Biochemist: The target is a 14-3-3 domain-containing protein from Trapa.

Target sequence: MVEAMKSVAKLNFELTVEERNLLSVGFKNVVGARRASWRILSSIEPKEESRGNKINAMRIKEYRQKVESELSNICGDIVSVLDGHLIPSATAGESRIFLL

Starting nanobody, numbered sequentially along the chain: QVQLVESGGGPVEAGGSLRLSCAASGRTFSINAMAWFRQAPGKEREFLSVLNRILEVSSIADSVKGRFTMSRDPAKITVYLQMNGLKPEDTAVYYCAAGRGFSVSDQYKPSYYDDWGQGTQVTVSS

All structures and binding effects here are computed predictions rather than experimental measurements.

What do the binder mutations R27F and N32K do together?

Structural biologist: They are predicted to destabilize the complex, so the starting design remains our reference, the best so far. In the binder's CDR1 loop, Arg27 forms a salt bridge with target Asp83, while Asn32 grazes target Cys75. The candidate has no reliable pose. Losing the salt bridge is a plausible cost, but I cannot separate the two mutations.

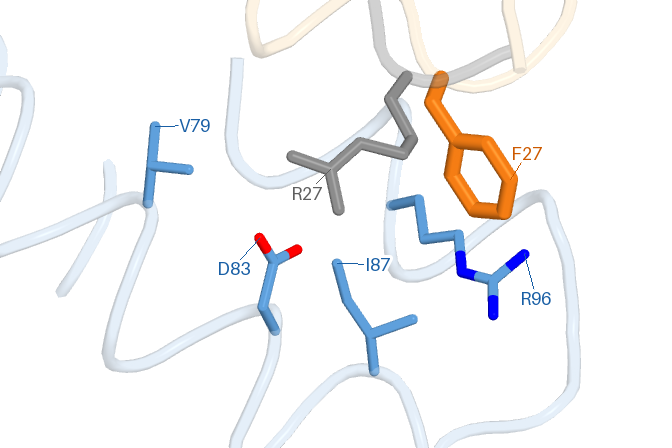
R27F is shown near target Val79, Asp83, Ile87 and Arg96, with the old side chain gray, the new one orange and target residues blue. The close-ups each come from a single predicted structure, whose polar contacts are dashed; a bond that most other predictions lack is treated as absent in the text.

Biochemist: What about L55F in CDR2?

Structural biologist: It is inferior by the score and is dropped. Binder Leu55 rests against target Trp38. Phenylalanine is also hydrophobic, so its larger, flatter shape may be the difficulty, though its placement is too uncertain to tell.

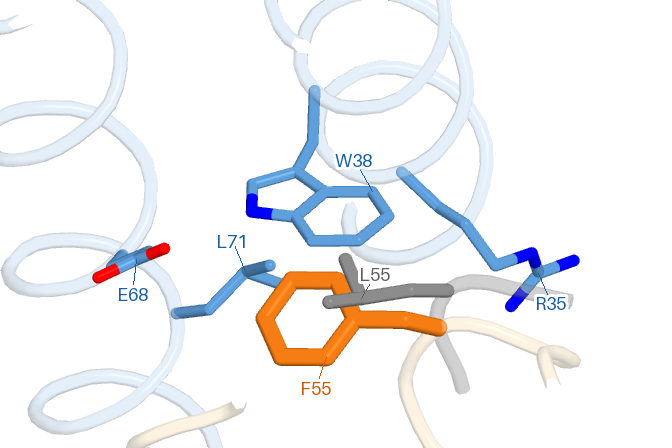
L55F is shown with target Arg35, Trp38, Glu68 and Leu71.

Biochemist: And L55R at the same position?

Structural biologist: That is also predicted to destabilize the complex, and leucine stays. No dependable pose emerges, but a positive charge may be a poor replacement for hydrophobic contact with target Trp38, especially with target Arg35 nearby.

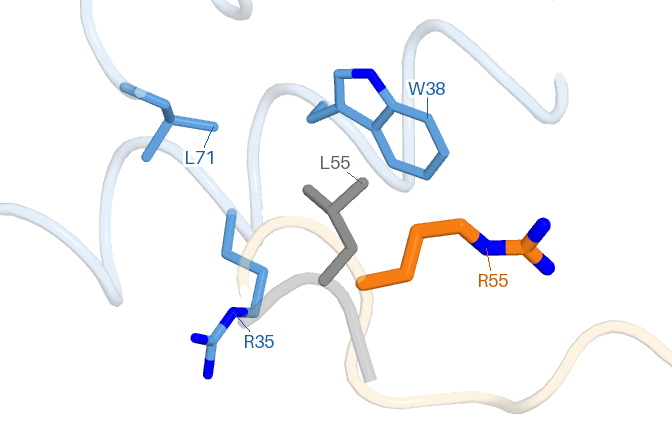
L55R appears beside target Arg35, Trp38 and Leu71.

Biochemist: How does F102R in CDR3 fare?

Structural biologist: By the score it is inferior, so the reference stands. Binder Phe102 lies against Glu68, Leu71, Ser72 and Cys75 on a target helix. Arginine could in principle pair with that glutamate, but the candidate cannot be placed with confidence. I infer that this patch prefers a nonpolar partner.

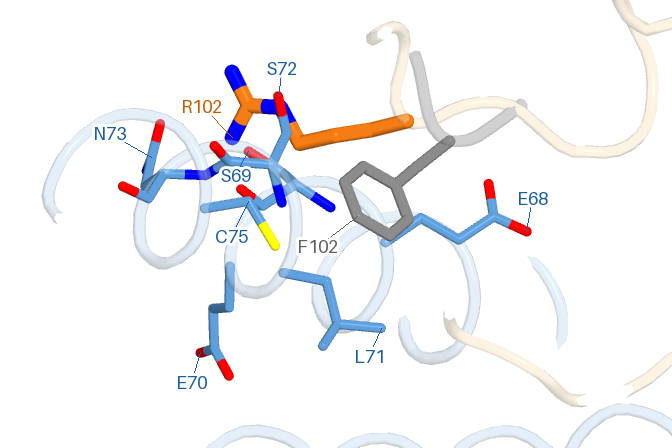
F102R is laid onto the earlier design's pose, near target Glu68, Leu71, Ser72 and Cys75.

Biochemist: What happens with V57S in CDR2?

Structural biologist: The score is essentially unchanged, and the mutation is not kept. Serine touches target Trp38 as binder Val57 does, suggesting that this contact does not require a strictly hydrophobic side chain.

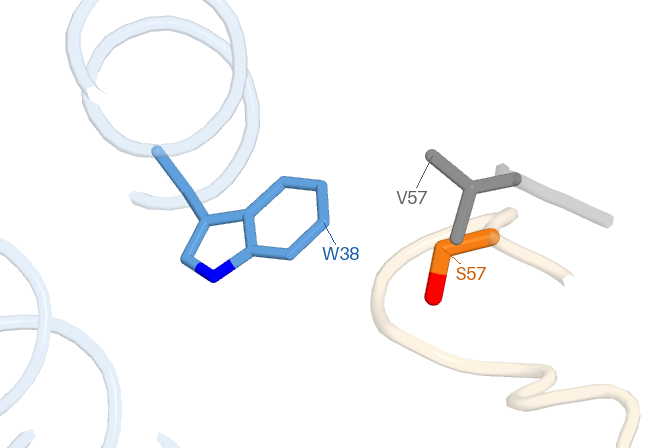
V57S is shown next to target Trp38.

Biochemist: What does F102I do?

Structural biologist: It is predicted to stabilize the complex greatly, and this candidate becomes the reference. Binder Ile102 keeps the contacts with target Glu68, Leu71 and Ser72 but gives up Cys75. Meanwhile, binder Asn32 settles against that cysteine, and binder Ile54 gains target Leu71. The smaller, branched side chain probably preserves nonpolar packing while letting its neighbors fit against the helix.

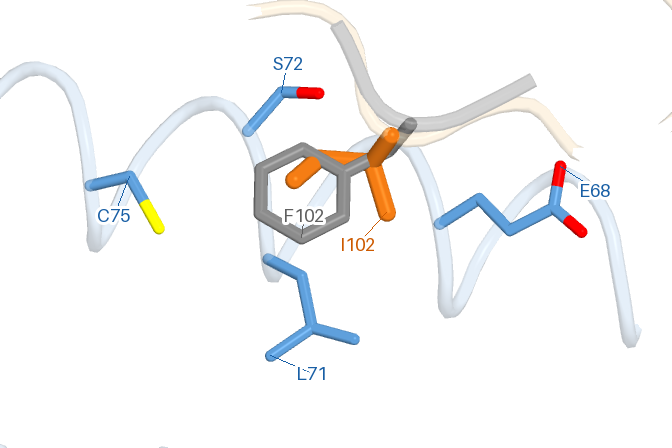
F102I is shown with target Glu68, Leu71, Ser72 and Cys75.

Biochemist: And V57T on that background?

Structural biologist: This candidate is superior by the score and takes over as the reference. Binder residue 57 still meets target Trp38, while binder Asn32 loses its packing against target Cys75. Threonine combines valine's branching with a hydroxyl like serine's, which may suit a partly exposed site, but the contacts do not explain the gain.

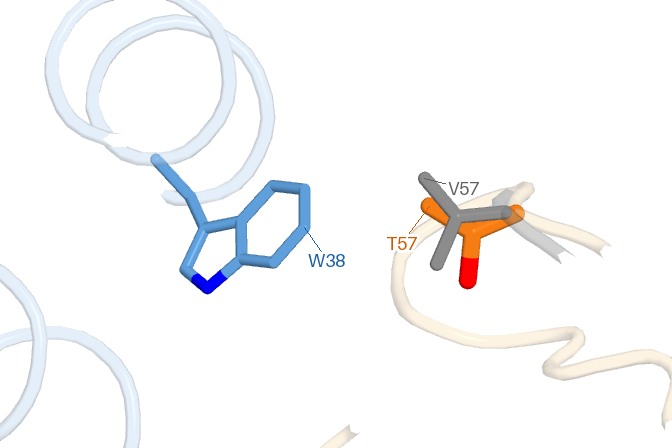
V57T appears beside target Trp38.

Biochemist: What comes of pairing F29Y with L55F?

Structural biologist: The pair is predicted to destabilize the complex, so neither is kept. In the reference, binder Phe29 in CDR1 contacts target Val79, Leu82, Asp83, Ile87 and Leu99. Tyrosine retains Val79 and Leu82 and hydrogen-bonds to Asp83, but loses the others. Binder Phe55 reaches beyond target Trp38 to Glu68 and Leu71, while binder Ile54 loses target Leu71 and Cys75. The new ring may displace its neighbor, which would fit the result for L55F alone, though either mutation could contribute.

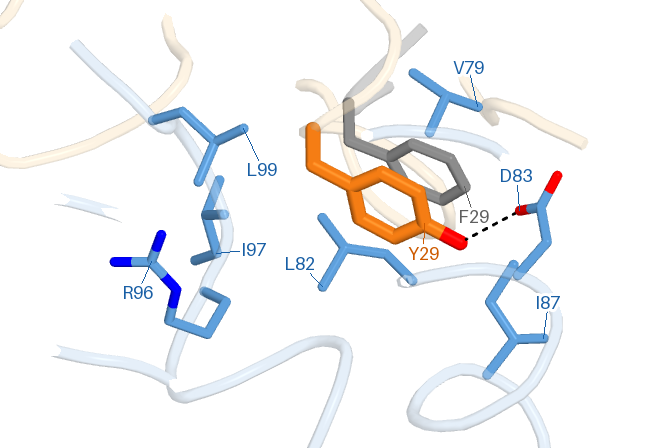
F29Y is shown among target Val79, Leu82, Asp83, Ile87 and Leu99.

Biochemist: How about F29W with L55V?

Structural biologist: That candidate is far inferior by the score and is discarded. It enlarges the binder ring facing target Val79 and Leu82 and shortens the side chain facing target Trp38. Without a trustworthy pose, this result alone cannot tell us which matters.

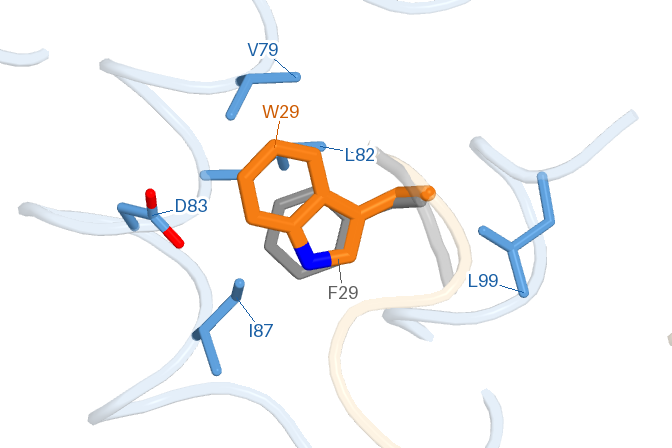
F29W is laid onto the earlier design's pose, near target Val79, Leu82, Asp83, Ile87 and Leu99.

Biochemist: What does F29W do by itself?

Structural biologist: It scores about level with the reference, which keeps Phe29. Tryptophan holds target Val79 and Leu82, trades Ile87 and Leu99 for Leu86, and hydrogen-bonds to Asp83. Binder Asn32 also regains target Cys75. This tolerance implicates L55V in the previous result, at least alongside tryptophan. Valine may be too short to pack well against target Trp38.

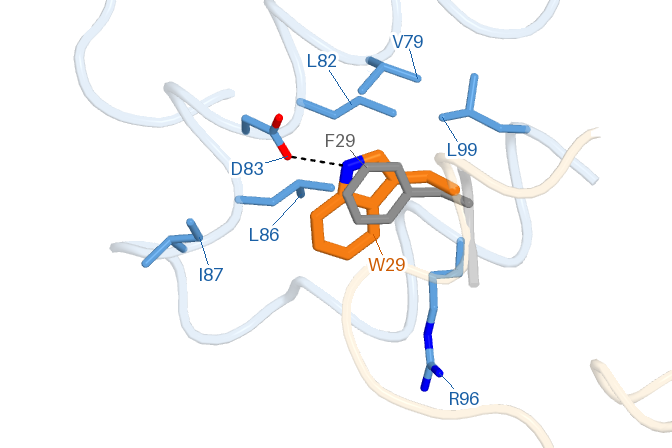
F29W is shown with target Val79, Leu82, Asp83 and Leu86.

Biochemist: What is the effect of R27Y?

Structural biologist: It is predicted to destabilize the complex, so arginine stays. Tyrosine touches target Asp83 but cannot replace the salt bridge. Binder Phe29 also loses that aspartate, although binder Asn32 gains target Cys75. Both candidates with an aromatic residue at binder position 27 fall behind, suggesting that the charge pairing matters.

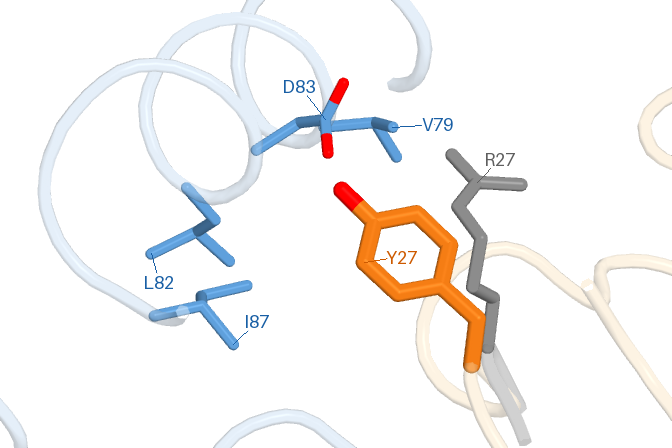
R27Y appears near target Val79, Leu82, Asp83 and Ile87.

Biochemist: And I102F together with Q107E?

Structural biologist: The combination is inferior by the score, leaving the reference in place. Restored binder Phe102 reaches target Cys75 again, while binder Ile54 loses target Leu71. Binder residue 107 in CDR3 has no lasting target contact as either glutamine or glutamate. I suspect the reversion, but the added charge could also matter.

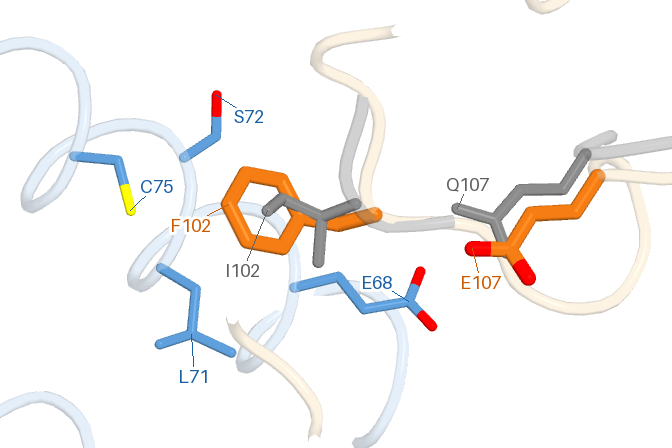
I102F and Q107E are shown with target Glu68, Leu71, Ser72 and Cys75.

Biochemist: How does N32Q compare?

Structural biologist: It is predicted to destabilize the complex and is set aside. Binder Asn32 only brushes target Cys75 in the reference, whereas glutamine packs against it and the binder's pose shifts. The extra methylene may make that contact at the expense of the overall fit.

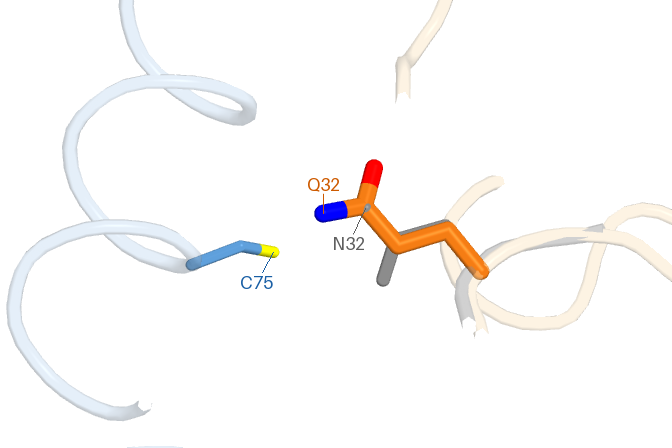
N32Q is shown beside target Cys75.

Biochemist: What about S30A plus I54R?

Structural biologist: Together they are predicted to destabilize the complex severely, and neither is carried forward. Binder Ser30 sits against target Val79. Binder Ile54 packs against target Leu71 and Cys75, and its backbone hydrogen-bonds to target Arg35. The candidate's binding geometry is unresolved. Putting a charge on that nonpolar patch near another arginine looks costly, but its effect is not isolated from S30A.

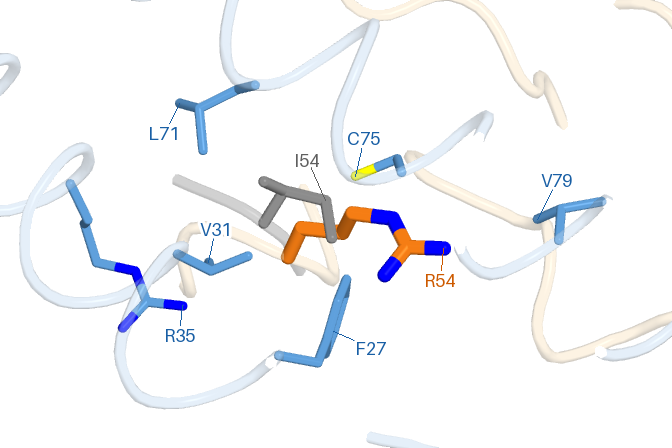
I54R is laid onto the earlier design's pose, near target Val31, Arg35, Leu71 and Cys75.

Biochemist: What happens with R53Y and S105D?

Structural biologist: The candidate is superior by the score, and both mutations enter the reference. In CDR2, binder Tyr53 contacts target Leu100, as the arginine does. In CDR3, Ser105 has no consistent partner, but Asp105 forms a salt bridge with target Arg64 and a hydrogen bond with target Gln65, despite the like charge of target Glu68 nearby. Binder Asn32 also packs against target Cys75 again. The new polar contacts may help, as may an uncharged ring beside leucine, so neither mutation gets sole credit.

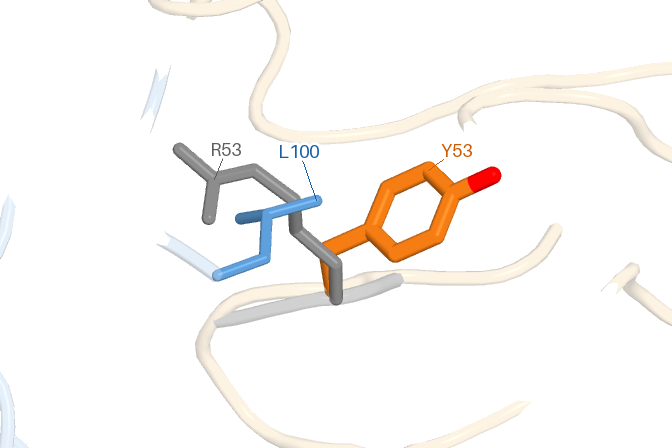
R53Y is shown next to target Leu100.

Biochemist: What does N32R do?

Structural biologist: It is predicted to destabilize the complex, so asparagine remains. Arginine keeps the contact with target Cys75 and adds a hydrogen bond to its backbone, but binder Ser30 loses target Val79. As with glutamine, and possibly the earlier lysine, a longer side chain seems to disturb the surrounding fit.

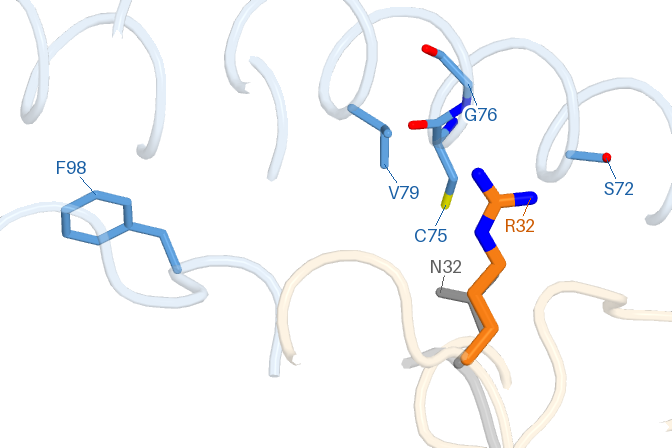
N32R appears with target Ser72, Cys75, Gly76, Val79 and Phe98.

Biochemist: And I102F on its own?

Structural biologist: It is inferior by the score, and isoleucine is retained. Phenylalanine adds target Cys75 to the contacts with Glu68, Leu71 and Ser72, but binder Tyr53 loses target Leu100 and binder Ile54 loses target Leu71. That second loss accompanies both reversions, supporting the idea that the ring keeps neighboring residues from seating well.

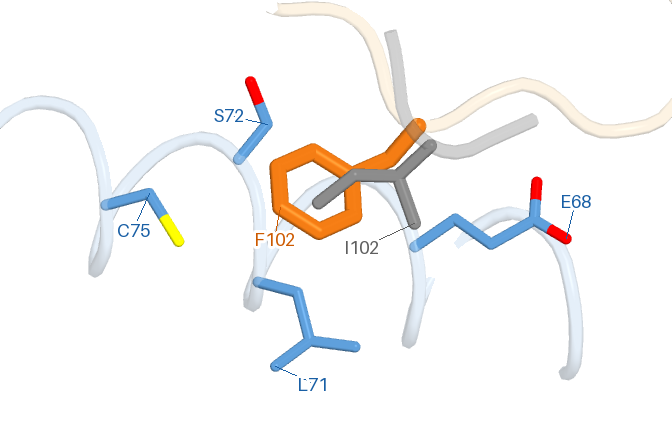
I102F is shown against target Glu68, Leu71, Ser72 and Cys75.

Biochemist: How does S30L in CDR1 fare?

Structural biologist: Predicted stability is about the same, so the reference keeps serine. Either side chain contacts target Val79. Binder Ser103 gains a hydrogen bond to target Glu68, while binder Asn32 loses target Cys75, and these changes may offset each other.

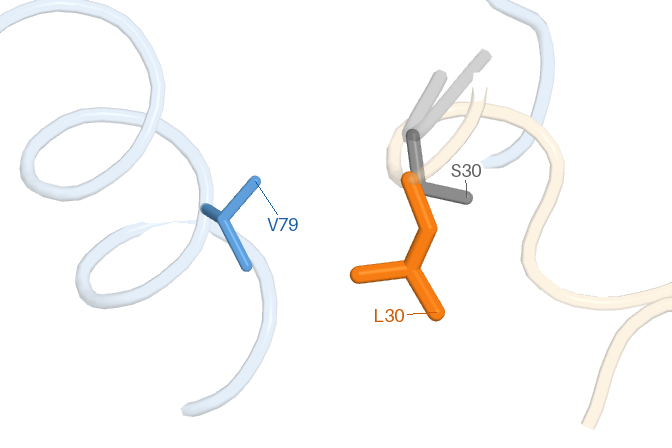
S30L is shown beside target Val79.

Biochemist: Which design comes out best overall?

Structural biologist: The one carrying R53Y, V57T, F102I and S105D. It is far superior to the starting nanobody by the score, and its interface is predicted with confidence.

Its sequence is: QVQLVESGGGPVEAGGSLRLSCAASGRTFSINAMAWFRQAPGKEREFLSVLNYILETSSIADSVKGRFTMSRDPAKITVYLQMNGLKPEDTAVYYCAAGRGISVDDQYKPSYYDDWGQGTQVTVSS

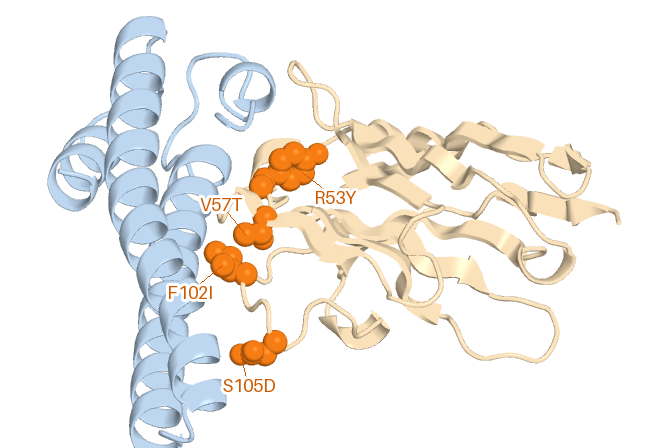
The whole final complex is shown with the target pale blue, the binder pale orange and the side chains that differ from the start as orange spheres.

Biochemist: So what does this target want from a binder?

Structural biologist: The predictions favor nonpolar side chains of well-matched size. Binder Ile54 and Ile102 share target Leu71, while binder Leu55, Thr57 and Val104 gather around target Trp38. Binder position 29 suits phenylalanine or tryptophan against target Val79 and Leu82, position 30 accepts serine or leucine, and position 32 does best with compact asparagine beside target Cys75.

Around that packing, they favor complementary charges: binder Arg27 with target Asp83, and binder Asp105 with target Arg64, although Asp105 is supported only in combination with binder Tyr53. Binder Glu56 pairs with target Arg35 and Arg39, but like Val104 it is never varied.

In the binder, the predictions argue against aromatic residues at 27, longer side chains at 32, replacing Leu55, and phenylalanine or arginine at 102, and probably against arginine at 54. An added contact is not favored for its own sake when neighboring residues lose theirs.